# Nanobody mutants against a Vta1/callose synthase N-terminal domain-containing protein

The target is a Vta1/callose synthase N-terminal domain-containing protein from sordariomyceta.

Target sequence: MASQIPPKLKTADLTRFIIKAAQLEKAKPVISYWCEYWIVNQILSKGLHTGDAETLQYTTTLMEKLERV

Starting nanobody, numbered sequentially along the chain: EVQLVESGGGLVQAGGSLRLSCAASGFTDSDYDVTWYRQAPGKEREWVAAIDYAGYLFYADSVKGRFTISRDNSKNTVYLQMNSLKPEDTAVYYCNVIAQIAPGVYRAYWGQGTQVTVSS

In silico complex, binder last:
């Protein structure tokens, strides 16, 4: 749902990539996986999660999802 | 390699206190984010408290005022002080660490969990 994307990530222009990865998940799972991995790296390398609990929790959940693949 | 050792769980009466520890070996500084999660039987895992690498502290509404997260960088250990414990705090508590292990390379680590049981 739209309320699950932290506002910090919307401001950082990551919404379109998050949505695209979700759209590709069933048809192109390998591409979706690498898109999500890139999203995690953007969050962490730019420190978008610091000072923002919602973004930290989102990132943790996404990393856990990627570990299962 | 990074290893996480959780400790401090146990059985305690309602109103009591426990201090959980999450000791991280393989780090020598404080460049990691730590989040405590908990999961009770039949319920979804929920986040409890966090300290990010910049030192910001966060608490879930259900624990604000009762739990305190802190870090001792000299021991690479994060603590969760749990006061005024309630039966609904009964759960397995897990620590999660997000760390940069090389330039541009990040990993998440989970402990095995420590049981906290609060009797009424």
């Amino acid at each position: 749902m739209a309320s699950q994307i932290p506002p910090k990530l919307k401001t950082a222009d990551l919404t379109r990539f998050i949505i695209k990865a979700a759209q590709l998940e069933k048809a192109k799972p390998v591409i979706s996986y690498w898109c999500e991995y890139w999203i995690v790296n953007q969050i962490l390398s730019k420190g978008l999660h610091t000072g923002d609990a919602e973004t930290l929790q989102y990132t943790t959940t996404l990393m856990e999802k990627l570990e299962r693949v | 390699e990074v290893q996480l050792v959780e400790s401090g769980g146990g059985l305690v009466q309602a109103g009591g206190s426990l201090r959980l520890s999450c000791a991280a070996s393989g780090f020598t500084d404080s460049d990691y984010d730590v989040t405590w999660y908990r999961q009770a039987p039949g319920k979804e895992r929920e986040w409890v408290a966090a300290i990010d690498y910049a030192g910001y502290l966060f608490y879930a509404d259900s624990v604000k005022g009762r739990f305190t997260i802190s870090r001792d960088n000299s021991k690479n250990t994060v603590y969760l002080q749990m006061n005024s414990l309630k039966p609904e705090d009964t759960a397995v508590y897990y620590c999660n660490v997000i760390a940069q292990i090389a330039p541009g390379v990040y990993r998440a680590y989970w402990g095995q969990g420590t049981q906290v049981t609060v009797s009424s």

All structures and effects described here are computed predictions, not experimental measurements.

## 1. Asp52Tyr

Binder Asp52, in CDR2, packs against target Thr50 and hydrogen-bonds to the Gly51 backbone. The predicted effect of tyrosine is strongly negative. The mutant has no reliable binding pose, perhaps because a bulky ring cannot reproduce the short polar link to this target loop.

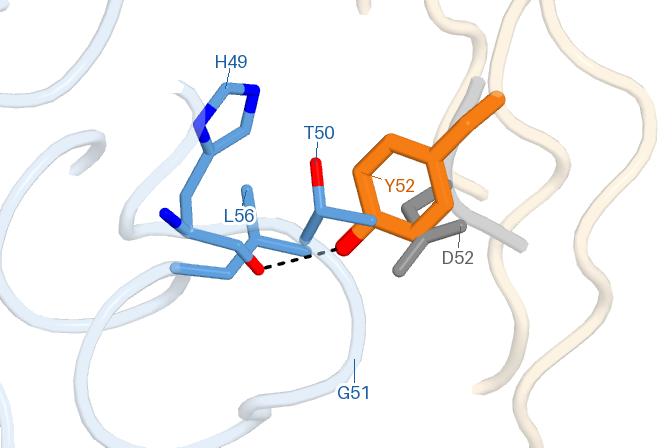
Asp52Tyr beside target His49, Thr50 and Gly51, with the old side chain gray, the new one orange and target residues blue. Dashes in these pictures mark polar contacts in a single prediction; the discussion ignores those that don't recur across predictions.

## 2. Tyr53Asn

In CDR2, Tyr53 lies against target His49 and Thr50. Asparagine has an essentially neutral predicted effect and is not kept. It hydrogen-bonds to Thr50, which gains packing from binder Tyr56 and loses it from Ala54. The new bond may offset the lost ring.

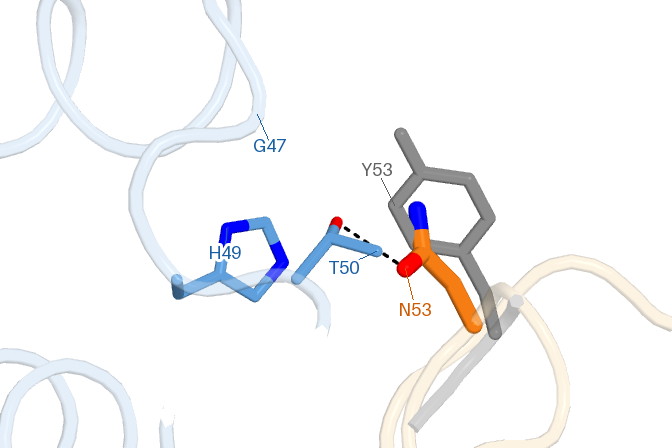
Tyr53Asn with target Gly47, His49 and Thr50.

## 3. Asp33Arg

Asp33, in CDR1, hydrogen-bonds to target His49 and touches Leu56. Arginine has a large negative predicted effect. No dependable pose emerges; the long, positive side chain is probably a poor partner for the histidine.

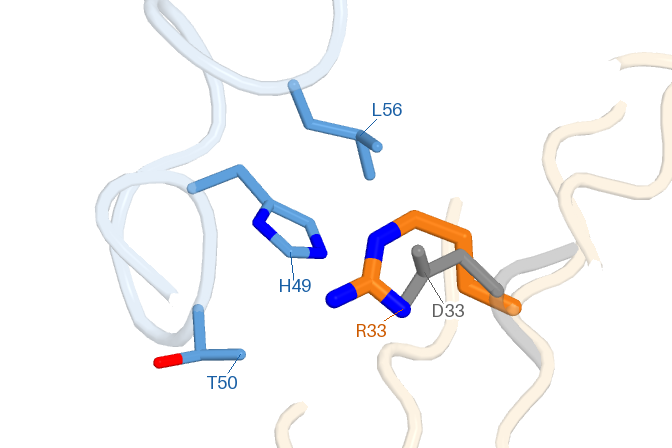
Asp33Arg, overlaid on the earlier design's pose, near target His49 and Leu56.

## 4. Phe58Leu

The CDR2 residue Phe58 covers target Gly51, Asp52 and Ala53. With leucine the predicted effect is positive, and this mutant becomes the current lead.

Leu58 touches Gly51 and Ala53 but not the target's Asp52. Binder Trp47 now reaches Ala53 and Tyr56 reaches Thr50, while binder Asp33 leaves Leu56 and Ile98 leaves Thr60. A smaller aliphatic group may let the nanobody settle better against this loop and helix.

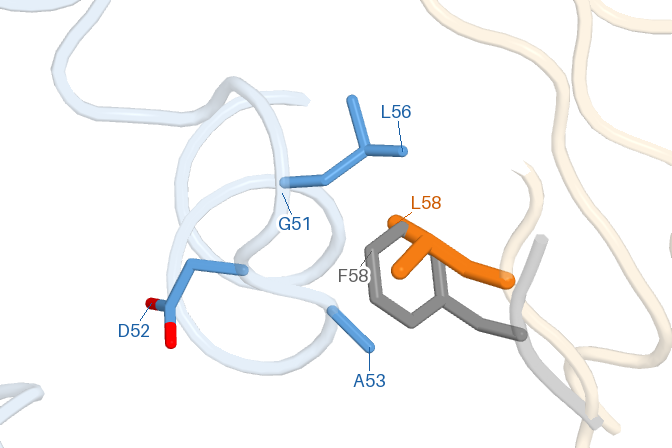
Phe58Leu with target Gly51, Asp52 and Ala53.

## 5. Arg107Ser

Arg107, in CDR3, only grazes target Met63. Serine is predicted to make little difference, so the current lead stands. It brushes Met63 and Glu67, and the backbone of binder Ala108 gains a hydrogen bond to Glu67. The arginine side chain seems to contribute little.

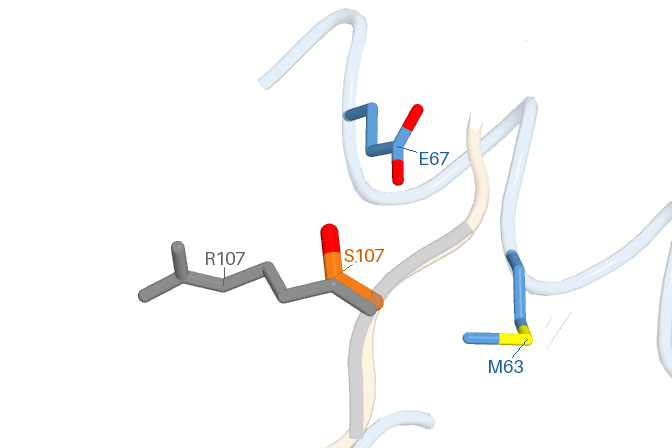
Arg107Ser near target Met63 and Glu67.

## 6. Leu58His

Leu58 of the current lead rests on target Gly51 and Ala53. For histidine, the predicted effect is negative. The ring regains contact with target Asp52, and binder Asp33 and Ile98 return to Leu56 and Thr60. This resembles the phenylalanine arrangement, suggesting that flat rings fit here less well than leucine.

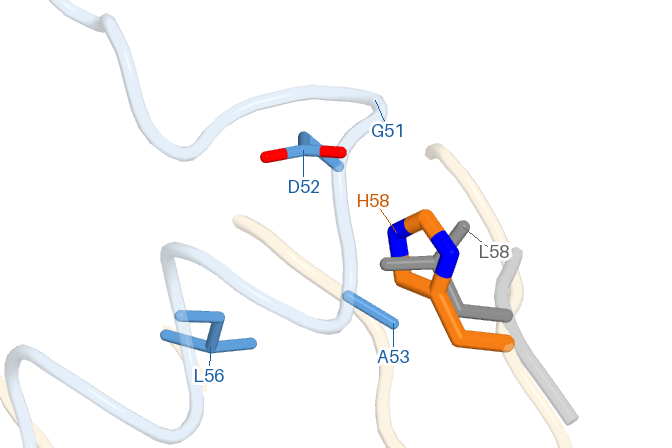
Leu58His with target Gly51, Asp52 and Ala53.

## 7. Asn96Ala

Asn96, at the base of CDR3, makes only marginal contact with target Thr60. Alanine has a negative predicted effect. It has no persistent target contact, although the binder's Ala108 backbone bonds to Glu67. These contacts do not explain the decline; asparagine may help support CDR3.

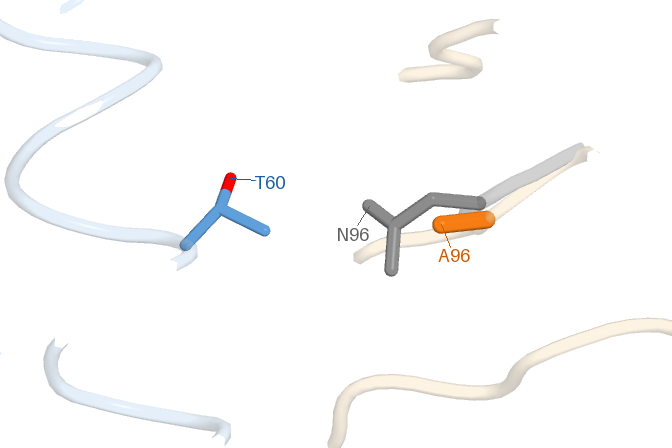
Asn96Ala near target Thr60.

## 8. Tyr106Leu

Tyr106, in CDR3, packs along a target helix at Asn41, Leu44 and Ser45. The predicted effect of leucine is strongly negative. The complex cannot be modelled with confidence, which suggests that this patch needs a broad aromatic face.

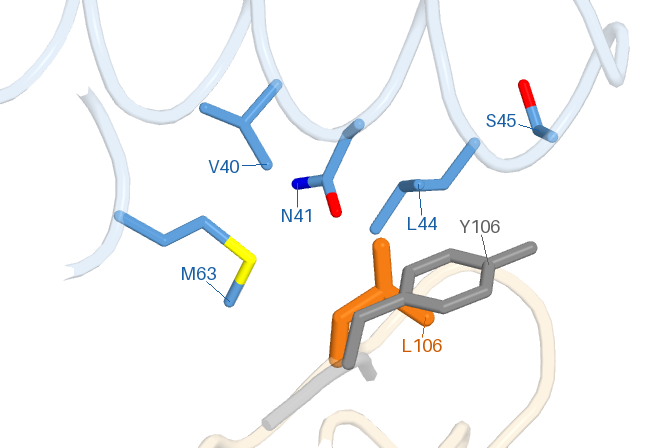
Tyr106Leu with target Asn41, Leu44 and Ser45.

## 9. Asn96Arg

This mutation puts arginine in place of Asn96, which lightly touches target Thr60. A large negative effect is predicted, and no credible pose is found. Arginine may crowd the interface; as alanine also falls short, a medium-sized polar residue appears preferable.

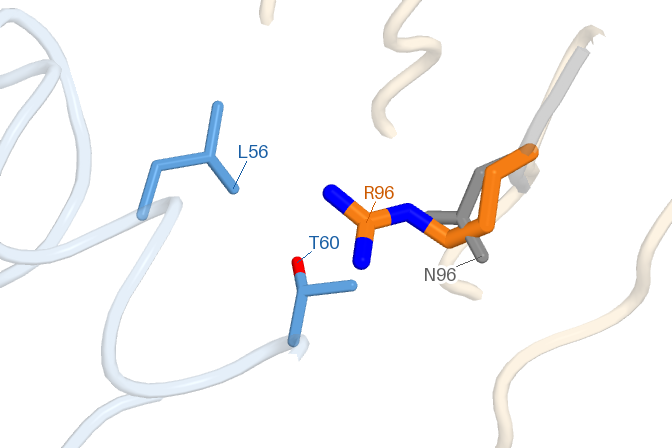
Asn96Arg, overlaid on the earlier design's pose, near target Leu56 and Thr60.

## 10. Arg107Pro

Proline replaces Arg107, which skims target Met63. The predicted effect is sharply negative, with no trustworthy pose. Since serine is tolerated, the likely cause is the backbone: proline restricts its geometry and removes an amide hydrogen, possibly distorting CDR3.

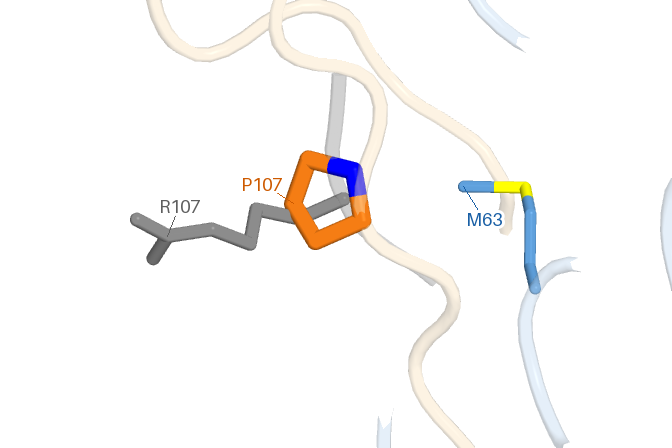
Arg107Pro, overlaid on the earlier design's pose, near target Met63.

## 11. Tyr106Trp

Tryptophan replaces Tyr106 over target Asn41, Leu44 and Ser45. The predicted effect is positive, making this mutant the current lead, with Leu58 retained.

Trp106 keeps that packing and adds a hydrogen bond to Ser45. Binder Tyr53 also bonds to the backbone of target Leu44 and Gly47, and Ile98 regains Thr60. The indole probably suits this partly polar patch by combining a wide ring with a hydrogen-bond donor.

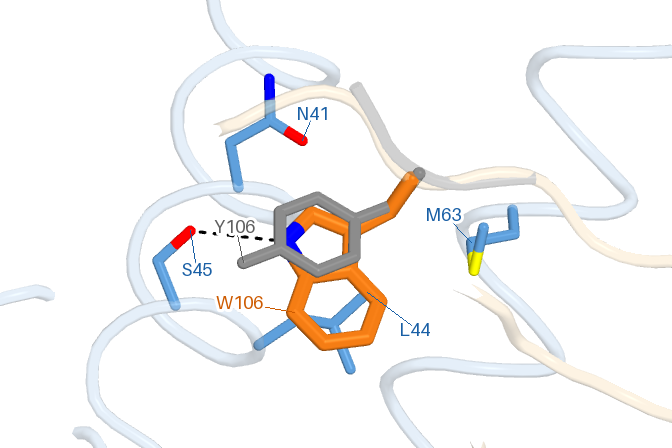
Tyr106Trp with target Asn41, Leu44 and Ser45.

## 12. Ala108Leu

Ala108, in CDR3, contacts target Met63. Leucine gives a positive predicted effect and joins Leu58 and Trp106 in the current lead.

The longer side chain spans Thr60, Met63 and Glu64, neighbors on one helix face. It likely fills space that alanine leaves open, outweighing the loss of binder Trp106's packing on Ser45.

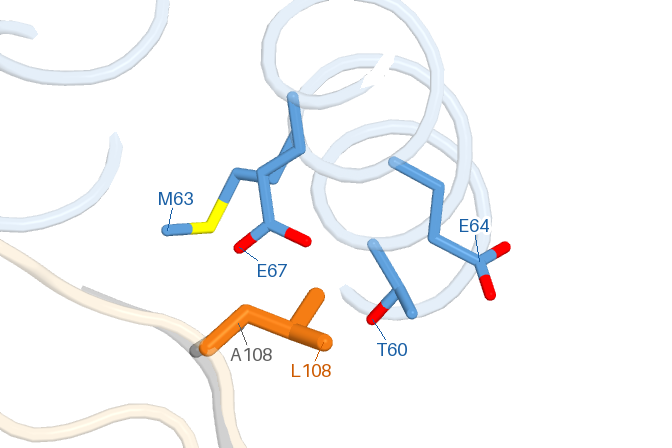
Ala108Leu with target Thr60, Met63 and Glu64.

## 13. Arg107Ser

Now flanked by Trp106 and Leu108, Arg107 still just brushes target Met63. The predicted effect of serine is negligible, and arginine stays. Ser107 makes the same faint contact, while binder Trp106 recovers its packing on Ser45. This side chain again appears peripheral.

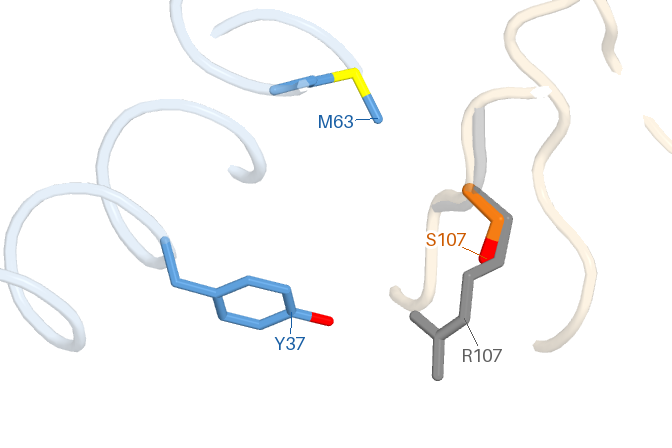
Arg107Ser near target Tyr37 and Met63.

## 14. Asp33Glu

In the current lead, Asp33 hydrogen-bonds to target His49. Lengthening it to glutamate has a strongly negative predicted effect.

Glu33 keeps the bond and also packs on His49. However, binder Asp52 loses its hold on Thr50 and Gly51, and Tyr53 loses its bond to the Leu44 backbone. The extra methylene probably pushes CDR2 away from the target loop. With the arginine result, this suggests that length matters even when charge is preserved.

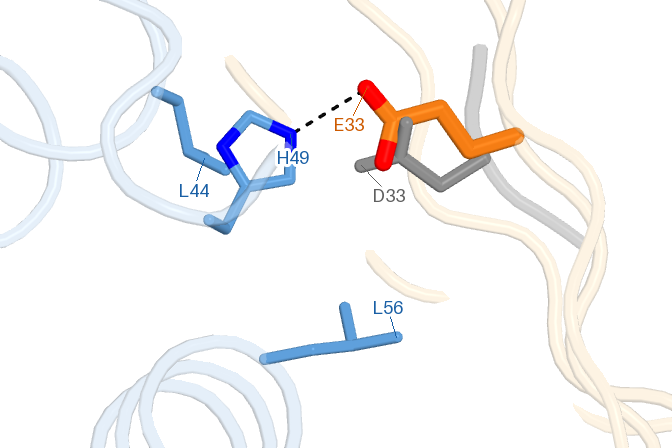
Asp33Glu with target Leu44, His49 and Leu56.

## 15. Tyr56Phe

Tyr56, in CDR2, lies on target Thr50 and Gly51. Phenylalanine is neutral in its predicted effect and is not carried forward. It makes the same contacts, so the hydroxyl seems dispensable.

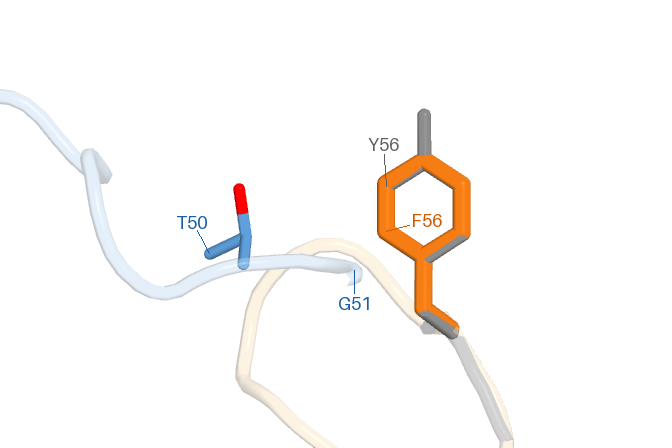
Tyr56Phe with target Thr50 and Gly51.

## 16. Ile98Tyr

Ile98, in CDR3, packs among target Leu44, Thr60 and Met63. For tyrosine, the predicted effect is large and negative.

Tyr98 keeps those contacts, adds Thr59, and hydrogen-bonds to Thr60 and to the backbone of both threonines. Binder Trp106 gains packing on Asn41 and a backbone bond to target Tyr37, but Leu108 loses Thr60 and Glu64. The large, polar-tipped ring may be wedged into a mostly hydrophobic site, displacing Leu108 at a cost the new bonds do not repay.

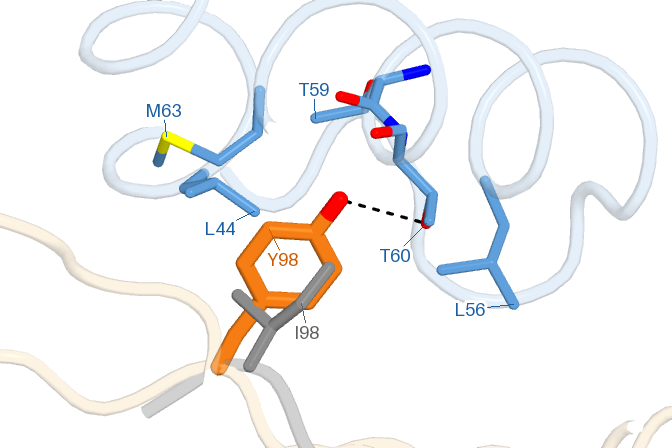
Ile98Tyr with target Leu44, Thr59, Thr60 and Met63.

## 17. Gly104Arg

Gly104, in CDR3, has only glancing contact with target Tyr37 and Asn41. Arginine brings no appreciable predicted effect, leaving the current lead unchanged. Its backbone hydrogen-bonds to Asn41, while the side chain probably stays mostly in solvent.

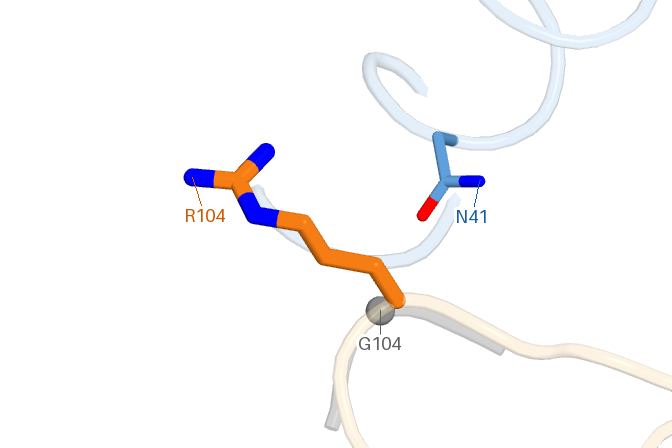
Gly104Arg near target Asn41.

## Final design and target preferences

The best design is mutant 12, which carries Phe58Leu, Tyr106Trp and Ala108Leu. Its interface is modelled with confidence, and its predicted binding is far better than that of the starting nanobody.

Final sequence: EVQLVESGGGLVQAGGSLRLSCAASGFTDSDYDVTWYRQAPGKEREWVAAIDYAGYLLYADSVKGRFTISRDNSKNTVYLQMNSLKPEDTAVYYCNVIAQIAPGVWRLYWGQGTQVTVSS

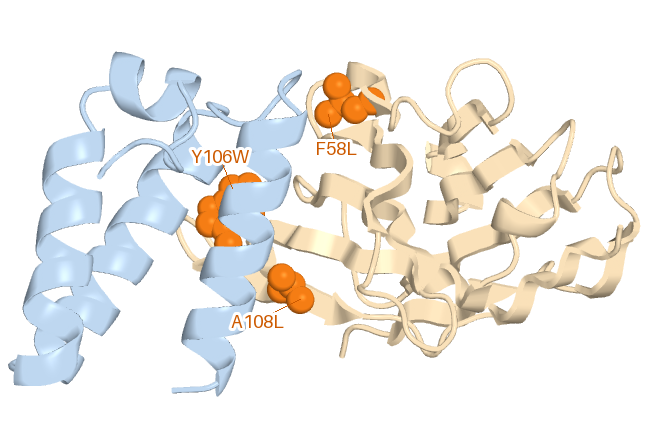
The final complex, with the target pale blue, the binder pale orange and side chains that differ from the start as orange spheres.

On the target helices, the predictions favor well-fitted hydrophobic side chains from CDR3. Ile98 sits among Leu44, Thr60 and Met63, and Leu108 covers Thr60, Met63 and Glu64. Position 106 prefers a large aromatic, with tryptophan packing on Leu44 and bonding to Ser45. The framework, which no mutation tests, adds Trp47 against target Ala53 and Gln57, and both Trp110 and a salt bridge from Arg45 at target Glu64.

At the target loop around His49 to Gly51, the predictions favor short aspartates at binder positions 33 and 52, and leucine over a ring at 58. Either tyrosine or phenylalanine serves at 56, and asparagine is the best residue tried at 96. Positions 53, 104 and 107 tolerate asparagine, arginine and serine, respectively, without clear gain.

The predictions argue against longer side chains at binder position 33, tyrosine at 52 or 98, alanine or arginine at 96, leucine at 106 and proline at 107. They favor added bulk only where it appears to fit without dislodging neighboring contacts.